# Minibinder substitutions against an Actinomycetes polyketide cyclase family protein

The target was a polyketide cyclase/dehydrase/lipid transport protein from Actinomycetes.

Target sequence: MRSVVVCGPRGDEDVWDRYVRPARWPEWSPQIRSVDYPAETLAASTSGIVHGPAGLRVEFEVLDVVEQAAVRSWSWSVSAAGLRMHLRHTVEAAGTGTKTGLTVSGFAPAVLGYLPIARLALHRLVS

Starting binder: FEEFFEFLAEEGIDEEEVKLIKYFYEIIYLAQNAKSEEEFKEALYKFYKALKRLYPDEADEVYEEFKEEFFEKAFGED

Here is the predicted structure of the unmutated complex.
């Protein structure tokens, strides 16, 4: 299991909106080209597909979404070529900006390969 | 494909980390496109070299886990 914490000046309401609207993911995630998802906002026990560079296809399932708390969070399970990871995102206010966290667990090679991309994406998310 | 990794490098991701990411993506691409076992093994070795440079104490164990798990799922071998 690996964790990343990134802080930035973007307001926590906008950061949360960027997370829970999959259509917005390409705005800040450089590894995401588009998302196939059946709803406007994330809901527990829903599934979708992330399309990345060069036709990379990642299937995902949203596990939970906790919005009614001081620290908001959501988690999801992702799979590419049968290799699975579990991710938990947190968002909390930090002054006028945001402190965001990510915990990644699952298949160790995938986790280690993802961390640098995740750190860049989180920086863009809160900037 | 190359543009993505150039972008990562321009954003300040370390050269060895970019290599690790690139080789991981190549492995997933090969698995999703049913390429030959020889190409797949070559991609795995490149990934291992990058992994060894970045995580020298963990690389051997992680590499063996990747080989065993991935070959079983991709080619159906135990």

All structures and binding effects described here were computed by a model, not measured.

## The target's Ala54 loop and Gly113 helix

The first candidate changed binder phenylalanine 1 to methionine and glutamate 65 to leucine, and computed binding went up. Met1 kept the contact with target Ala54, while Leu65 only grazed target Phe107 and Ala108. Binder Leu20 gained target Gly113, and binder Lys73 lost its hydrogen bond to the target's Gly82 backbone. These contacts did not clearly explain the gain. Both substitutions entered the parent, the best design so far.

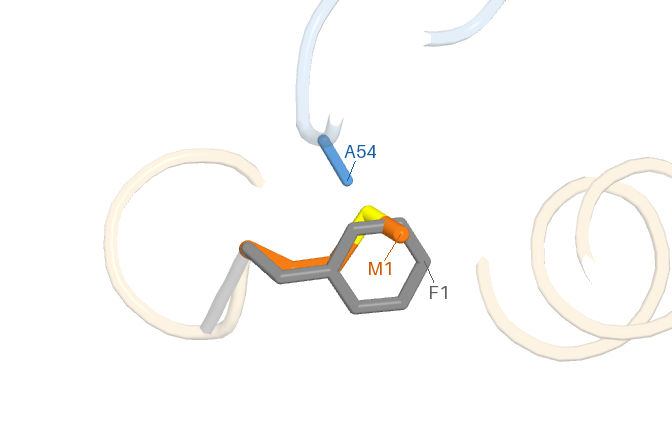
Phenylalanine 1 to methionine beside target Ala54, with the old side chain gray, the new one orange and target residues blue. The close-ups each come from a single predicted structure, whose polar contacts are dashed; the text goes by what most predictions agree on, which may be fewer bonds.

Changing isoleucine 21 to serine made the modelled interaction much stronger. Isoleucine had rested against target Pro116 and Ile117. Serine kept the Ile117 contact and hydrogen-bonded to the backbone of target Gly113. Binder Phe4 and Leu8 also reached Ile117, and binder Leu20 reached target Leu112, suggesting that the small polar side chain let the helices settle closer. Ser21 was kept.

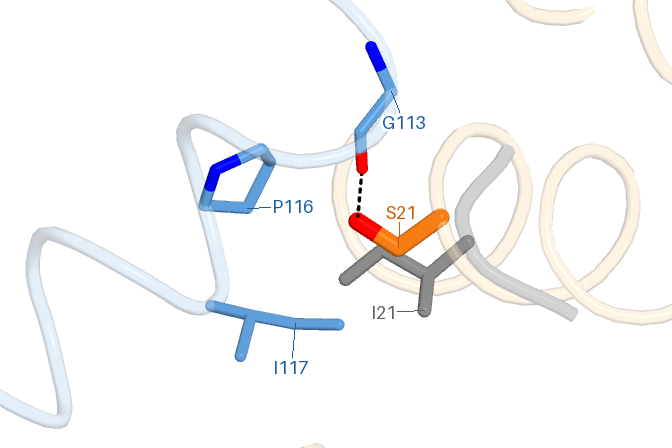
Isoleucine 21 to serine, with target Gly113, Pro116 and Ile117.

One candidate combined glutamate 11 to aspartate, leucine 20 to phenylalanine, phenylalanine 47 to methionine and phenylalanine 70 to methionine. Computed binding fell sharply, and the parent stayed. The original residues had touched a broad target surface, including Leu120, Leu112, Pro109 and Leu83. The altered binder could not be placed reliably, so its contacts offered no explanation.

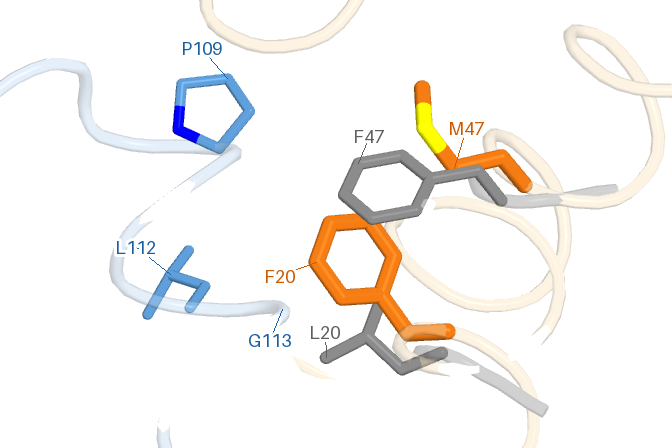
Leucine 20 to phenylalanine and phenylalanine 47 to methionine, with target Pro109, Leu112 and Gly113.

## The binder's fourth helix and the patch around target Phe107

Together, aspartate 60 to glutamate, valine 62 to asparagine, phenylalanine 75 to histidine and aspartate 78 to asparagine were predicted to improve binding. Only position 62 touched the target steadily: valine had met Ala108, Pro109 and Leu112, whereas asparagine met just Pro109. Binder Leu51 gained target Leu112 and binder Leu65 gained target Phe107, although binder Phe24 lost Pro109. Repacking may have helped, but no substitution could be credited alone. All four were carried forward.

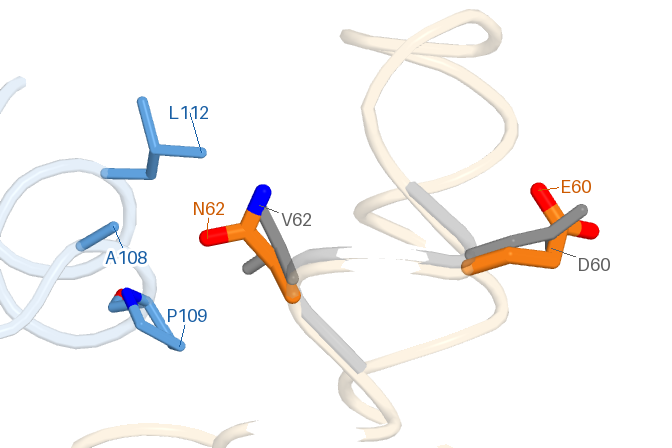
Valine 62 to asparagine and aspartate 60 to glutamate, with target Ala108, Pro109 and Leu112.

With leucine 8 to proline, tyrosine 25 to arginine, tyrosine 29 to arginine and glutamate 69 to tyrosine, the modelled interaction became much weaker. Pro8 lost target Ile117, Arg25 lost target Leu56, and binder Phe4 left target Pro30, Gln31 and Pro53. A proline within a helix and a charge against a nonpolar surface probably outweighed Tyr69's new hydrogen bonds to the target backbone at Ala81, Gly82 and Leu83. The candidate was dropped.

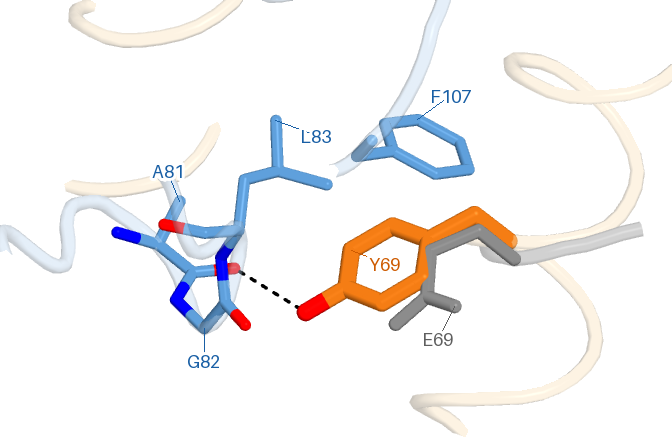
Glutamate 69 to tyrosine, with target Ala81, Gly82, Leu83 and Phe107.

Glutamate 69 to glutamine left computed binding about the same and was not kept. Both side chains lay against target Leu83 and Phe107, so the negative charge seemed unimportant.

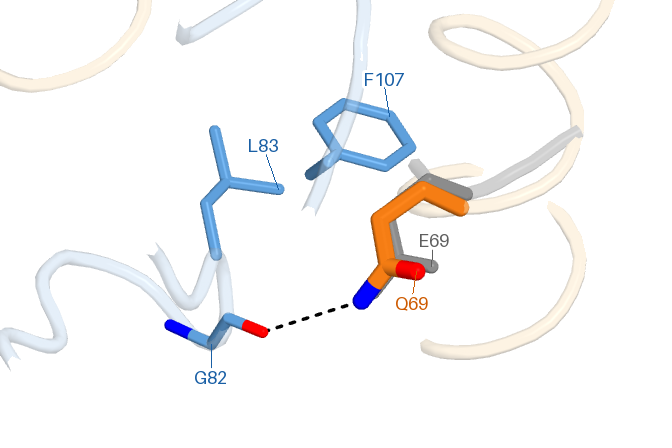
Glutamate 69 to glutamine, with target Gly82, Leu83 and Phe107.

The combination of serine 21 to threonine, phenylalanine 24 to leucine, leucine 65 to glutamate and glutamate 69 to lysine was expected to hurt binding and was discarded. Thr21 preserved the hydrogen bond to target Gly113, and Leu24 still touched target Ala110 and Gly113. However, Glu65 lost target Pro109, and binder Lys69 and Phe66 lost target Leu83. Poorer coverage of this hydrophobic patch was one plausible cause.

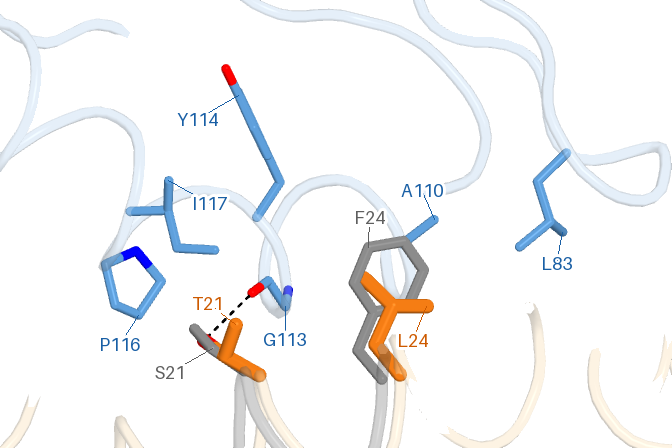
Phenylalanine 24 to leucine and serine 21 to threonine, with target residues including Ala110, Gly113 and Ile117.

Phenylalanine 4 to tyrosine, paired with phenylalanine 66 to lysine, sent computed binding far down. Tyr4 kept target Pro30 and Ile117 but lost Gln31 and Pro53. Lys66 made no steady contact where phenylalanine had covered target Leu83, Phe107 and Pro109, a nonpolar surface poorly suited to a charge. Either loss could have mattered, and both phenylalanines stayed.

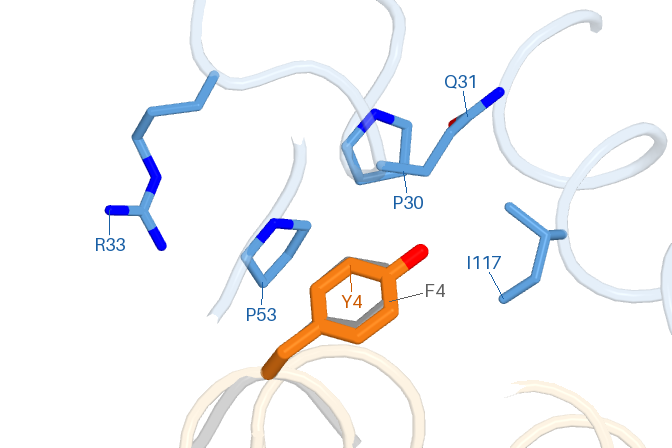
Phenylalanine 4 to tyrosine, with target Pro30, Gln31, Arg33, Pro53 and Ile117.

## The interface rim and target Leu112

Tyrosine 29 to tryptophan made no clear difference to predicted binding. It traded packing against target Ala54 for a hydrogen bond to that residue's backbone, apparently an even exchange. The parent was unchanged.

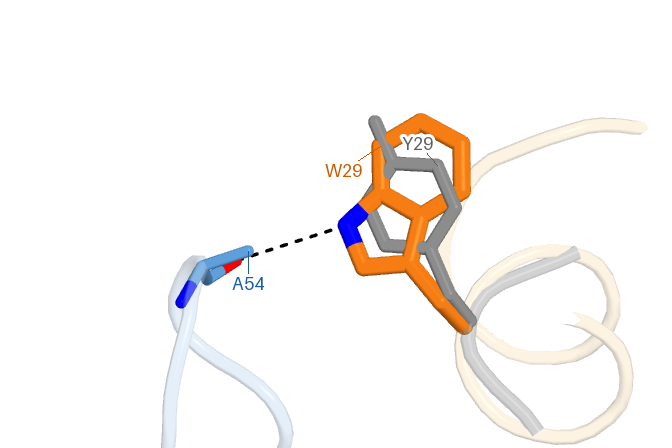
Tyrosine 29 to tryptophan beside target Ala54.

After phenylalanine 71 to leucine, the modelled interaction was about as strong as before. Neither residue touched the target steadily, and the substitution was not adopted.

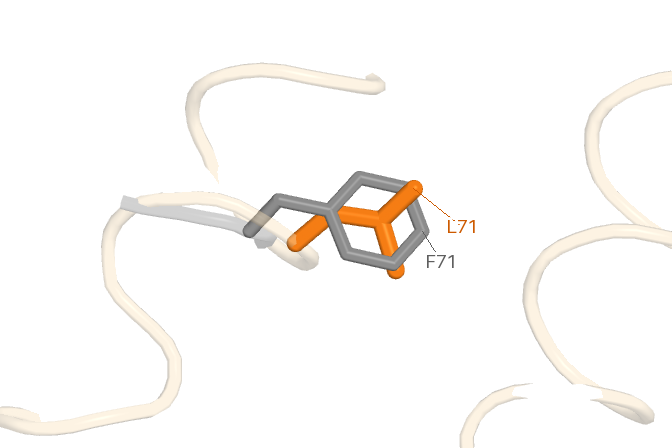
Phenylalanine 71 to leucine, with no target residue near enough to draw.

Isoleucine 13 to methionine with asparagine 62 to valine left computed binding roughly level. Position 13 moved from target Leu120 to Pro116 and Ile117, Val62 recovered target Ala108 and Leu112, and binder Glu11 formed a salt bridge with target Arg124. Contacts lost by binder Phe4, Leu51 and Leu65 may have cancelled these gains. The parent stood.

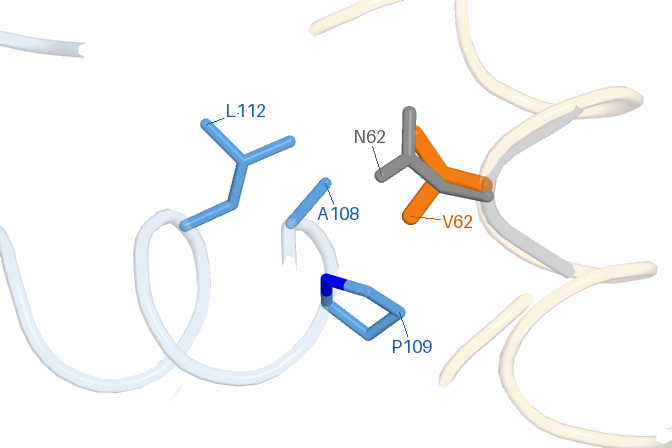
Asparagine 62 to valine, with target Ala108, Pro109 and Leu112.

A candidate carrying phenylalanine 7 to leucine, leucine 8 to phenylalanine, glutamine 32 to glutamate and asparagine 62 to lysine was predicted to impair binding and was set aside. Phe8 and Lys62 touched more of the target, but Leu7 only brushed target Pro30, and Glu32 lost the hydrogen bond to the target's Arg57 backbone. Glutamate lacks glutamine's amide donor, which may explain the missing bond.

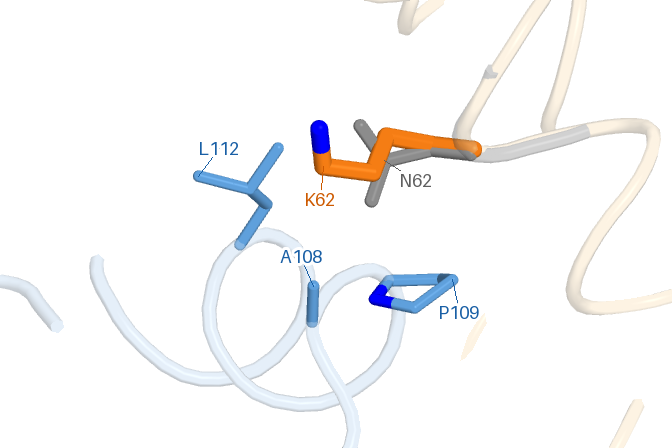
Asparagine 62 to lysine, with target Ala108, Pro109 and Leu112.

Tested alone, leucine 20 to phenylalanine greatly weakened the modelled interaction, so Leu20 remained. The ring still met target Leu112 and Gly113, but binder Leu51 lost Leu112. That modest change hardly explained so large an effect, though the rigid ring may have crowded the site. This substitution could also have contributed to the earlier drop in the combination that contained it.

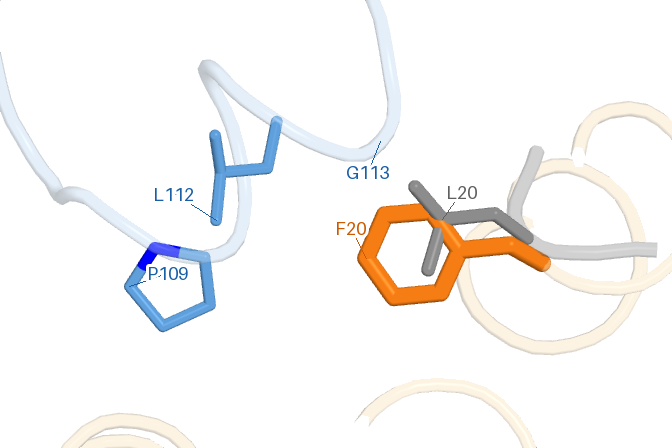
Leucine 20 to phenylalanine, with target Pro109, Leu112 and Gly113.

## The binder's second helix and its neighbours

When isoleucine 13 to valine, tyrosine 29 to tryptophan, lysine 35 to glycine and phenylalanine 70 to leucine were combined, computed binding rose. Val13 kept target Leu120, and Trp29 hydrogen-bonded to the target's Ala54 backbone. Gly35 made no steady contact, Leu70 gave up target Ala81 and Leu83, and binder Leu65 lost target Phe107. Since Trp29 alone had been neutral, the contacts left the gain unexplained. This candidate became the parent.

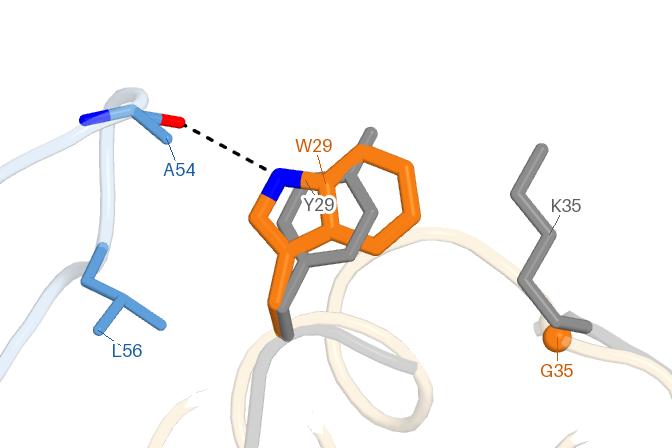
Tyrosine 29 to tryptophan and lysine 35 to glycine, with target Ala54 and Leu56.

Tyrosine 25 to phenylalanine was expected neither to help nor to hurt, and was not retained. The ring kept target Leu56 and Ile117 and added Gln31 and Pro53. The hydroxyl therefore appeared dispensable.

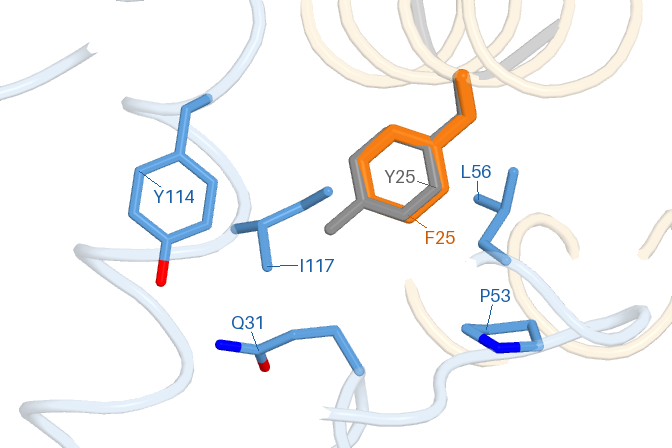
Tyrosine 25 to phenylalanine, with target Gln31, Pro53, Leu56, Tyr114 and Ile117.

Tyrosine 23 to histidine plus alanine 31 to valine lowered computed binding, and neither was kept. Position 23 had no steady target contact in either form. Val31 pressed more fully against target Ala81, but binder Ile28 and Phe66 lost target Leu83, and binder Leu65 lost target Pro109. The added bulk may have displaced these residues, although an indirect effect of His23 was also possible.

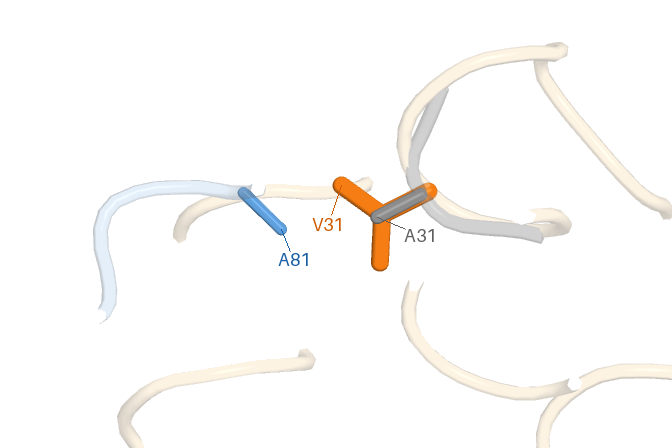
Alanine 31 to valine beside target Ala81.

With tyrosine 25 to leucine and alanine 74 to tyrosine, the modelled interaction hardly changed, and the parent stayed. Leu25 maintained the contacts with target Leu56 and Ile117, while position 74 still made no steady contact. An aliphatic side chain seemed to serve as well as a ring at position 25.

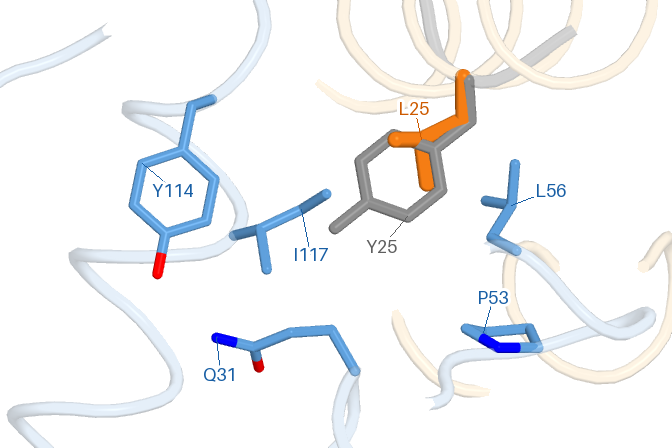
Tyrosine 25 to leucine, with target Gln31, Pro53, Leu56, Tyr114 and Ile117.

Phenylalanine 24 to leucine, leucine 65 to methionine, phenylalanine 66 to tyrosine and glutamate 69 to alanine were together predicted to impair binding, and were dropped. Leu24 kept its contacts, and position 65 shifted from target Pro109 to Phe107. Tyr66 and Ala69 both lost target Leu83 and Phe107, with Tyr66 only skimming Pro109. Uncovering that patch was again a likely cause.

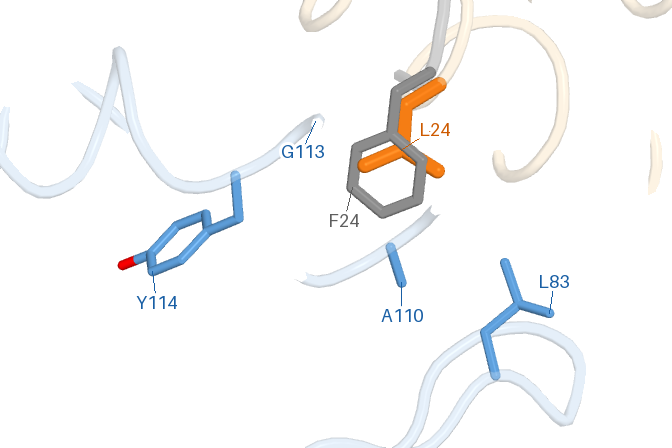
Phenylalanine 24 to leucine, with target Leu83, Ala110, Gly113 and Tyr114.

## The whole interface

The best design carried Met1, Val13, Ser21, Trp29, Gly35, Glu60, Asn62, Leu65, Leu70, His75 and Asn78. Its computed binding was far above that of the starting binder, and its interface was predicted with confidence.

Final binder: MEEFFEFLAEEGVDEEEVKLSKYFYEIIWLAQNAGSEEEFKEALYKFYKALKRLYPDEAEENYELFKEELFEKAHGEN

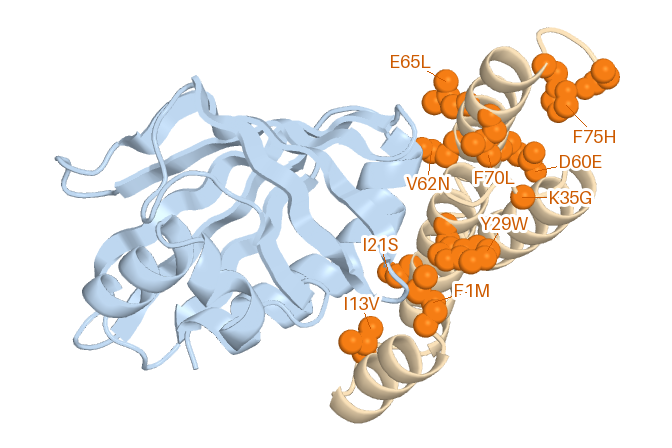
The final complex, with the target pale blue, the binder pale orange and side chains that differ from the start as orange spheres.

The predictions favored a close fit against the target helix around Gly113. The clearest evidence came from single substitutions: binder position 21 did much better with a small, hydrogen-bonding serine than with isoleucine, and position 20 with leucine than with phenylalanine.

Around that centre, evidence mostly from combined substitutions favored hydrophobic coverage. Binder Phe4 and Phe7 covered target Pro30, a tyrosine, phenylalanine or leucine at binder position 25 covered target Leu56 and Ile117, and binder Phe66 spanned target Leu83, Phe107 and Pro109. Glutamate or glutamine served at binder position 69, and binder Gln32 supplied a hydrogen bond to the target's Arg57 backbone.

Besides a ring at binder position 20, the predictions disfavored candidates with a positive charge at 25 or 66, proline at 8, or tyrosine in place of Phe4 or Phe66, though none of these latter changes was tested alone. Extra contacts at the rim did not reliably raise computed binding.